The target was a rhodanese-like domain-containing protein from Ruoffia.

Target sequence: MHKNIDITSFYQKANSESLIILDVRDTDEYEMGHVPNAINIPLDSLPKHTLALNEDETYYIICKTGKRAEKACHFLSEHGFKAICVEDGTQNWPGQLEHSNDFTVLL

Starting nanobody, numbered sequentially along the chain: EVQLVESGGGLVQTGDSLRLSCAASGSIFGIIAAAWFRQAPGKQRELVARVWITGNEYYADFAKVRFTISRDTAKQTVYLQMSSLRPEDTAVYYCAVFTTPPDYWGQGTQVTVSS

Predicted starting complex, target first:
């Protein structure tokens, strides 16, 4: 089973701690604006990326409205990962959003 | 076609150090994370260390004190510094780069630690 966190509590926690934030929206949505420090792993691609994850880490899962994040958290919990579903998603993020550099990726 | 090339493996003795390198042959876009895995004969491949593109690092319990993952972005290279090596560290070590499109894997470099 996975846990939930409301967007206001998530915002405060993200500003005080180093969190691992997974944004499960499509890449074009992510590039147009995302929560600072979020990493994009689209929901449909998530099963392909479980090797990058670890059961000892806690992942905060966000999308636009919370619906895709709930699906991702269910999948992750079924596979033994610690996932916290962010309610309300990026549409209600109270801070500024980051925009990714679409063409610049450094190893 | 981008390829990952590992180097730095070899035969060493207990207590020795090794530095593994993983260089990309070209530009990789959409990077989520870079990681080192290892696989000993007859065992499942296991995560050794991973760094998220944001800089957050993870180490397996056996690696937390003795191994360090690092990156040189100018050289497009990921490193694994291994110290205080033990015979149980004997394995093929693989570099991986996870992206939104495909994942990239190296062919592996053998590390053998004799007693």
């Amino acid at each position: 089973m996975h846990k939930n966190i409301d967007i206001t509590s998530f915002y405060q926690k993200a500003n005080s701690e180093s969190l691992i934030i997974l944004d499960v929206r499509d890449t074009d949505e992510y590039e147009m604006g995302h929560v600072p420090n979020a990493i994009n792993i689209p929901l449909d691609s998530l099963p392909k990326h479980t090797l990058a994850l670890n059961e000892d880490e806690t992942y905060y899962i966000i999308c636009k409205t919370g619906k895709r994040a709930e699906k991702a958290c269910h999948f992750l919990s079924e596979h033994g990962f610690k996932a916290i579903c962010v309610e309300d998603g990026t549409q209600n993020w109270p801070g500024q959003l980051e925009h990714s550099n679409d063409f610049t990726v450094l190893l | 076609e981008v390829q990952l090339v590992e180097s730095g493996g070899g035969l060493v003795q207990t207590g020795d150090s090794l530095r593994l390198s993983c260089a990309a042959s070209g530009s990789i876009f959409g990077i989520i994370a870079a990681a080192w895995f290892r696989q000993a004969p007859g065992k499942q491949r296991e995560l050794v260390a991973r760094v998220w593109i944001t800089g957050n690092e993870y180490y397996a319990d056996f690696a937390k004190v003795r191994f360090t993952i690092s990156r040189d972005t100018a050289k497009q290279t990921v490193y694994l510094q291994m110290s205080s090596l033990r015979p149980e560290d004997t394995a093929v070590y693989y570099c991986a780069v996870f992206t939104t499109p495909p994942d990239y894997w190296g062919q592996g470099t053998q590390v053998t630690v004799s007693s």

All structures and changes in binding described here were computed, and none was measured.

The first step put histidine in place of Phe98, in the binder's CDR3, and predicted binding was far weaker. Phenylalanine had rested against the target's helical residues Leu51 and Ala52, whereas histidine reached only Ala52. The smaller, more polar ring probably covered this hydrophobic patch poorly. The starting design remained the incumbent.

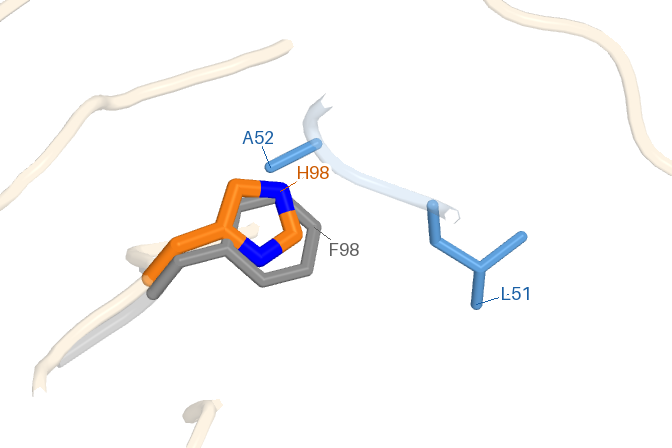
Histidine in place of binder Phe98, near target Leu51 and Ala52, with the old side chain gray, the new one orange and target residues blue. Here and below, any dashes link polar atoms that lie close in one sampled model; the description keeps to bonds found in a majority of the models.

Tyrosine in place of Phe98 was predicted to be strongly deleterious and was discarded. No reliable complex emerged, so its contacts could not be read. Tyrosine adds only a hydroxyl, which suggested that the site beside target Leu51 and Ala52 had little tolerance for extra length or polarity.

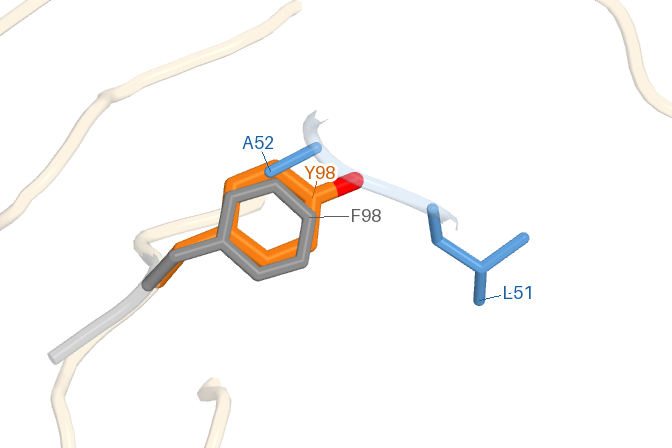
Tyrosine in place of binder Phe98, near target Leu51 and Ala52.

In CDR2, phenylalanine in place of Trp52 and asparagine in place of Thr54 together outperformed the incumbent in silico. The smaller ring gave up target Ala52 but kept the hydrophobic cluster of Ile20, Ile39, Leu53 and Tyr59. Like threonine, asparagine lay against target Ile39, and its amide also hydrogen-bonded to the backbone of Asn37, in a target loop. That bond may have offset contacts lost elsewhere, although neither mutation was tested alone. Both were carried forward.

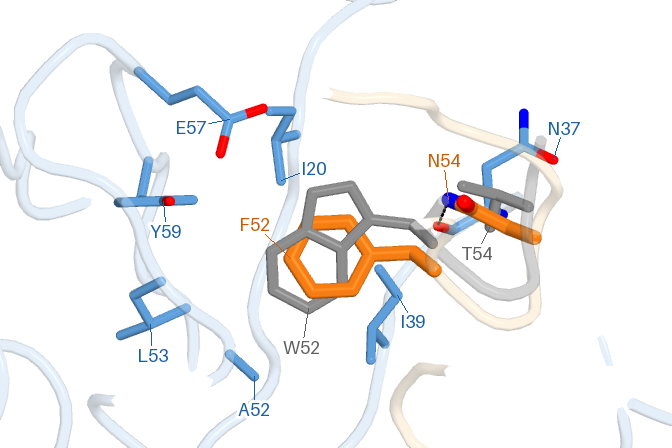
Phenylalanine and asparagine in place of binder Trp52 and Thr54, with target residues including Ile20, Asn37, Ile39, Leu53 and Tyr59.

With leucine in place of both Phe29 in CDR1 and Tyr58 in CDR2, the nanobody was predicted to bind worse. Phe29 had leaned on Phe103 in the target's C-terminal tail, while leucine only grazed Thr104. Leu58 still met target Asn54 and Glu57 but lost the tyrosine's packing and hydrogen bond with Asp56. Either loss could have mattered, and the incumbent stood.

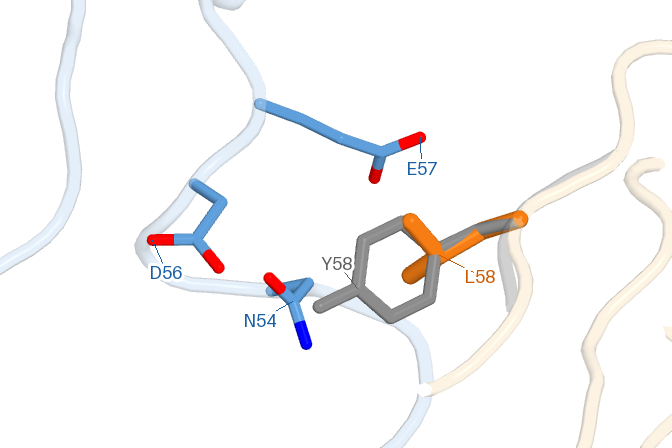
Leucine in place of binder Tyr58, near target Asn54, Asp56 and Glu57.

Asparagine in place of Gly30 in CDR1, with phenylalanine in place of Arg50 in CDR2, made predicted binding much weaker and was not kept. The variant could not be placed on the target with confidence. Gly30 had made no lasting contact, but Arg50 had formed a salt bridge with target Glu57, which an uncharged ring cannot reproduce.

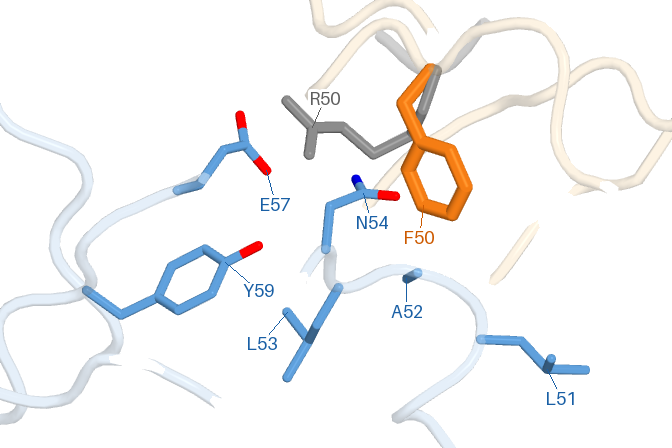
Phenylalanine in place of binder Arg50, overlaid on the earlier pose near target Ala52, Asn54 and Glu57.

The next step, valine in place of Arg50 and leucine in place of Phe52, underperformed severely in silico and was dropped. Again the binding geometry was uncertain. The mutations removed both the charge facing target Glu57 and the aromatic ring in the hydrophobic cluster, so their effects could not be separated.

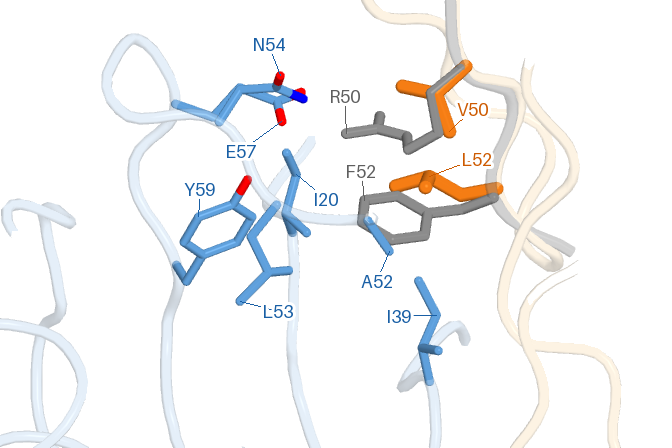
Valine and leucine in place of binder Arg50 and Phe52, overlaid on the earlier pose near target Ile20, Ile39, Glu57 and Tyr59.

Glycine in place of Tyr58 and valine in place of Phe98 were jointly predicted to be highly deleterious. Lacking a side chain, Gly58 only brushed Glu57 in the target loop that tyrosine had covered. Val98 met target His49 instead of Leu51 and Ala52, and binder Phe52 lost target Leu53. Both replacements were probably too small for their sites, and the incumbent was retained.

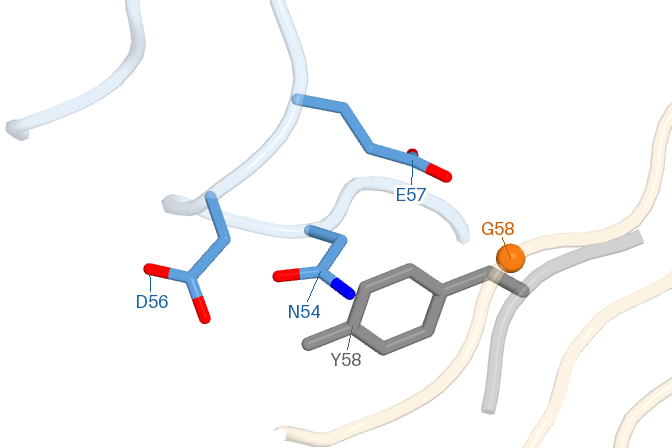
Glycine in place of binder Tyr58, near target Asn54, Asp56 and Glu57.

Predicted binding was stronger with glutamine in place of Asn56 in CDR2 and valine in place of Thr100 in CDR3. Glutamine, longer by a methylene, stayed against target Ile20 and reached the backbone of Leu19 with a hydrogen bond. Valine kept threonine's contact with target Pro42, presenting a methyl instead of a hydroxyl to that nonpolar ring. Either could have contributed, and the pair entered the incumbent.

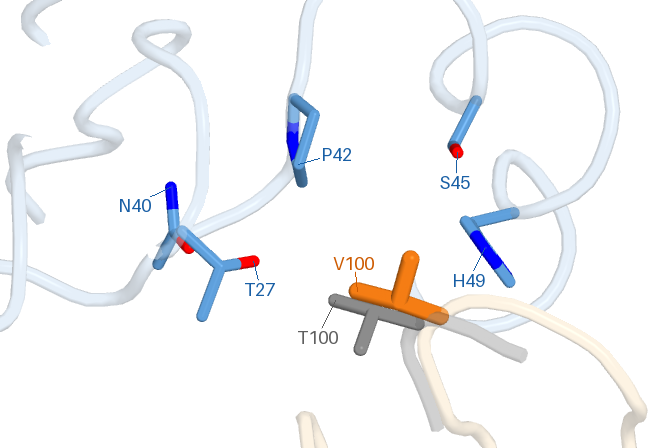
Valine in place of binder Thr100, with target residues including Pro42, Ser45 and His49.

A variant with tyrosine in place of Ile28 in CDR1 and histidine in place of Tyr58 was predicted to bind far worse and was set aside. It yielded no dependable model of the complex. Ile28 had only skimmed the target's tail, whereas Tyr58 had been closely engaged with target Asn54, Asp56 and Glu57. Shortening that side chain was a plausible cause, but so was added bulk at position 28.

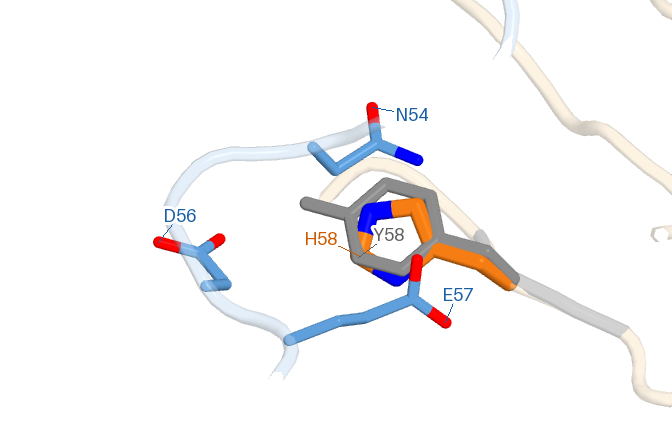
Histidine in place of binder Tyr58, overlaid on the earlier pose near target Asn54, Asp56 and Glu57.

Leucine in place of Ile28, with phenylalanine in place of Arg50, likewise underperformed heavily in silico and was rejected. Its position on the target was unresolved. Arg50 had been touching target Ala52 as well as pairing with Glu57. Since every variant lacking the arginine had behaved this way, its removal seemed a likelier cause than the conservative mutation at position 28.

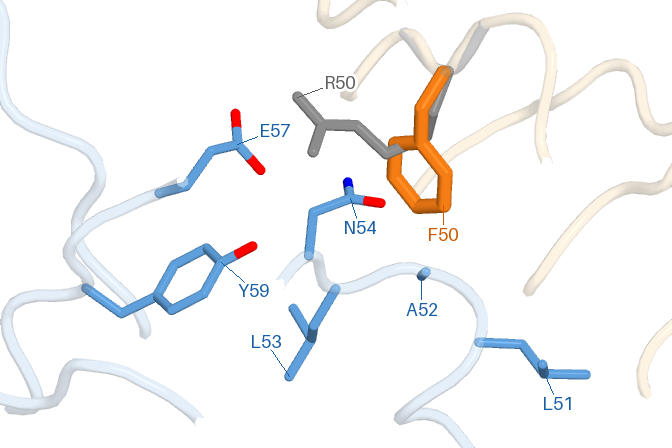
Phenylalanine in place of binder Arg50, overlaid on the earlier pose near target Leu51, Ala52 and Glu57.

Leucine in place of both Phe29 and the binder's Asn54 was predicted to be deleterious. Position 29 touched target Thr104 before and after. Leu54 lay against target Asn37 and Ile39 but could not replace the amide's hydrogen bond, and binder Gln56 lost its own bond to target Leu19. These polar losses offered the readiest explanation, and the incumbent was unchanged.

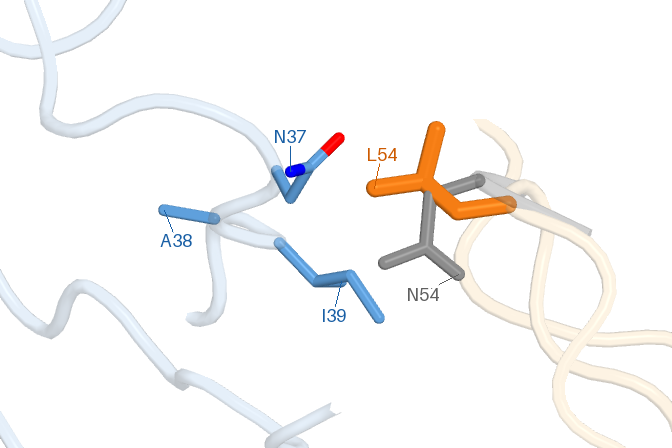
Leucine in place of binder Asn54, near target Asn37, Ala38 and Ile39.

With glycine in place of Pro102 in CDR3, the nanobody was predicted to bind better. Neither residue made a persistent contact with the target, but the neighboring Pro101 gained a backbone hydrogen bond to target Lys48. Freed from proline's ring constraint, the loop may have settled more closely against the target helix. This variant became the incumbent.

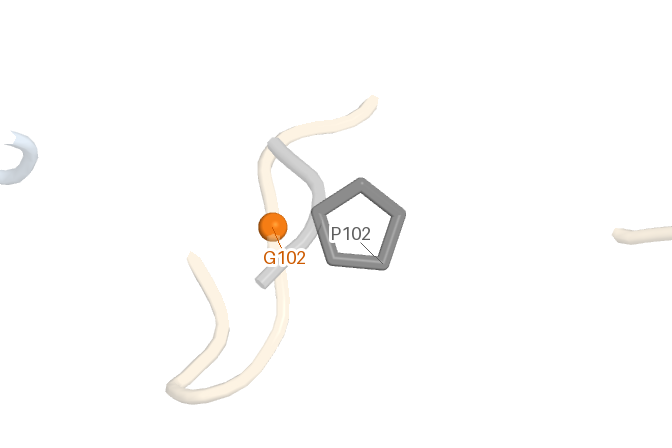
Glycine in place of binder Pro102, with no target residue close enough to be drawn.

Asparagine in place of Gly30 and isoleucine in place of Thr99 in CDR3 were together predicted to be neutral and were not adopted. Asn30 made only glancing contact with target Thr27 and Glu31. Position 99 kept its hydrogen bond to target His49, which used the binder's backbone and so needed no particular side chain. New contacts from framework Phe37 and Trp105 to target Leu51 may have balanced the loss of the bond to Lys48. This tolerance of Asn30 also pointed to the loss of Arg50 as the cause of the earlier paired result.

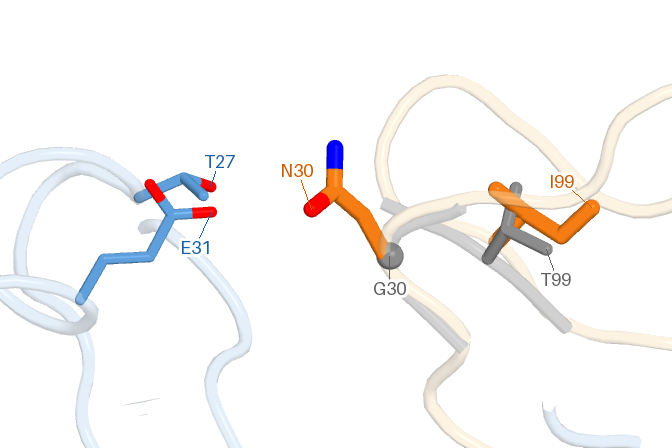
Asparagine and isoleucine in place of binder Gly30 and Thr99, with target Thr27 and Glu31.

Leucine in place of Ile31 and valine in place of Ala34, both in CDR1, left predicted binding about the same. Position 31 shifted from target Val105 and Leu106 to Leu107, which Val34 and binder Ile28 now also reached. One hydrophobic arrangement on the tail apparently served as well as another. An unfavorable approach of framework Asp61 to target Asp56 disappeared without net benefit, and the incumbent stayed.

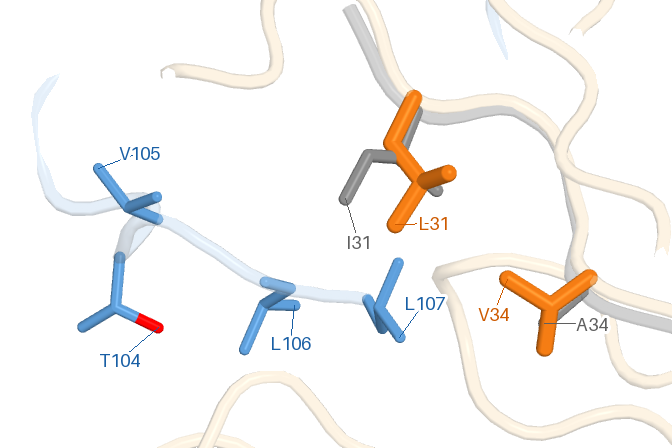
Leucine and valine in place of binder Ile31 and Ala34, with target Thr104, Val105, Leu106 and Leu107.

Lysine in place of Ile31, combined with phenylalanine in place of binder Asn54, gave weaker predicted binding and was discarded. Lysine kept target Leu106 but lost Val105, and its charge was presumably ill suited to this nonpolar stretch. Phe54 spread over target Asn37, Ala38 and Ile39 without the hydrogen bond that asparagine had made. Binder Asp103 also lost a hydrogen bond to target His49.

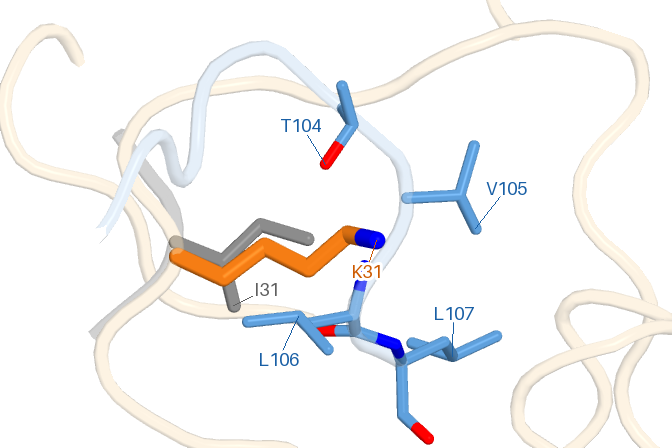
Lysine in place of binder Ile31, near target Thr104, Val105, Leu106 and Leu107.

Leucine in place of binder Asn54 and phenylalanine in place of Val97 in CDR3 were predicted to be strongly deleterious and were not retained. Leucine again traded the bond to target Asn37 for nonpolar contact, and binder Gln56 lost both Leu19 and Ile20 of the target. Position 97 had no stable target contact before or after, so the contacts did not fully explain the size of the decline.

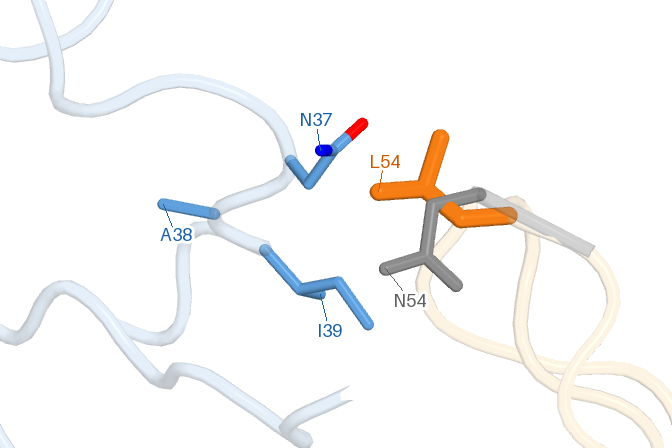
Leucine in place of binder Asn54, near target Asn37, Ala38 and Ile39.

The best design overall carried Phe52, Asn54, Gln56, Val100 and Gly102, and was predicted to bind far better than the starting nanobody, with a confidently modelled interface.

Final sequence: EVQLVESGGGLVQTGDSLRLSCAASGSIFGIIAAAWFRQAPGKQRELVARVFINGQEYYADFAKVRFTISRDTAKQTVYLQMSSLRPEDTAVYYCAVFTVPGDYWGQGTQVTVSS

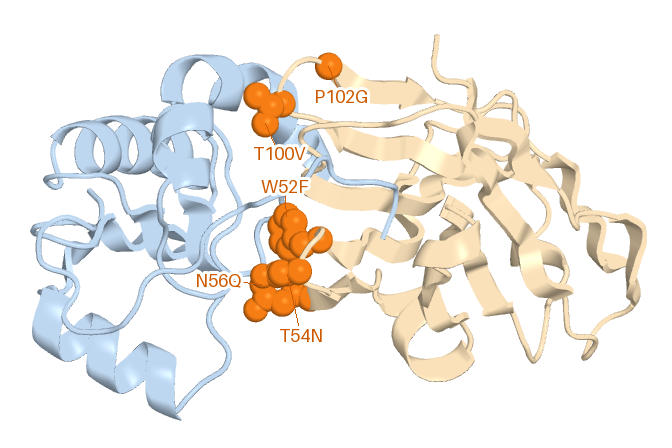
The final complex, with the target pale blue, the binder pale orange and side chains that differ from the start as orange spheres.

For this target, the predictions favored hydrophobic anchors bordered by well-placed polar groups. The anchors were phenylalanine at binder position 98, against target Leu51 and Ala52, and at position 52, against Ile20, Ile39, Leu53 and Tyr59. Nonpolar side chains also suited position 31 on the target's tail and position 100 on its Pro42. Around these, the preferred binder residues were Arg50 for target Glu57, Tyr58 for the loop around Asp56, and the amides Asn54 and Gln56 for the backbone of target Asn37 and Leu19. Glycine at position 102 appeared to help CDR3 bond to the helix bearing Lys48 and His49.

The predictions argued most directly against a more polar ring at position 98. On the evidence of paired mutations, they also disfavored removing Arg50, shrinking Tyr58, putting a charge at position 31, and exchanging the amide at position 54 for hydrophobic bulk.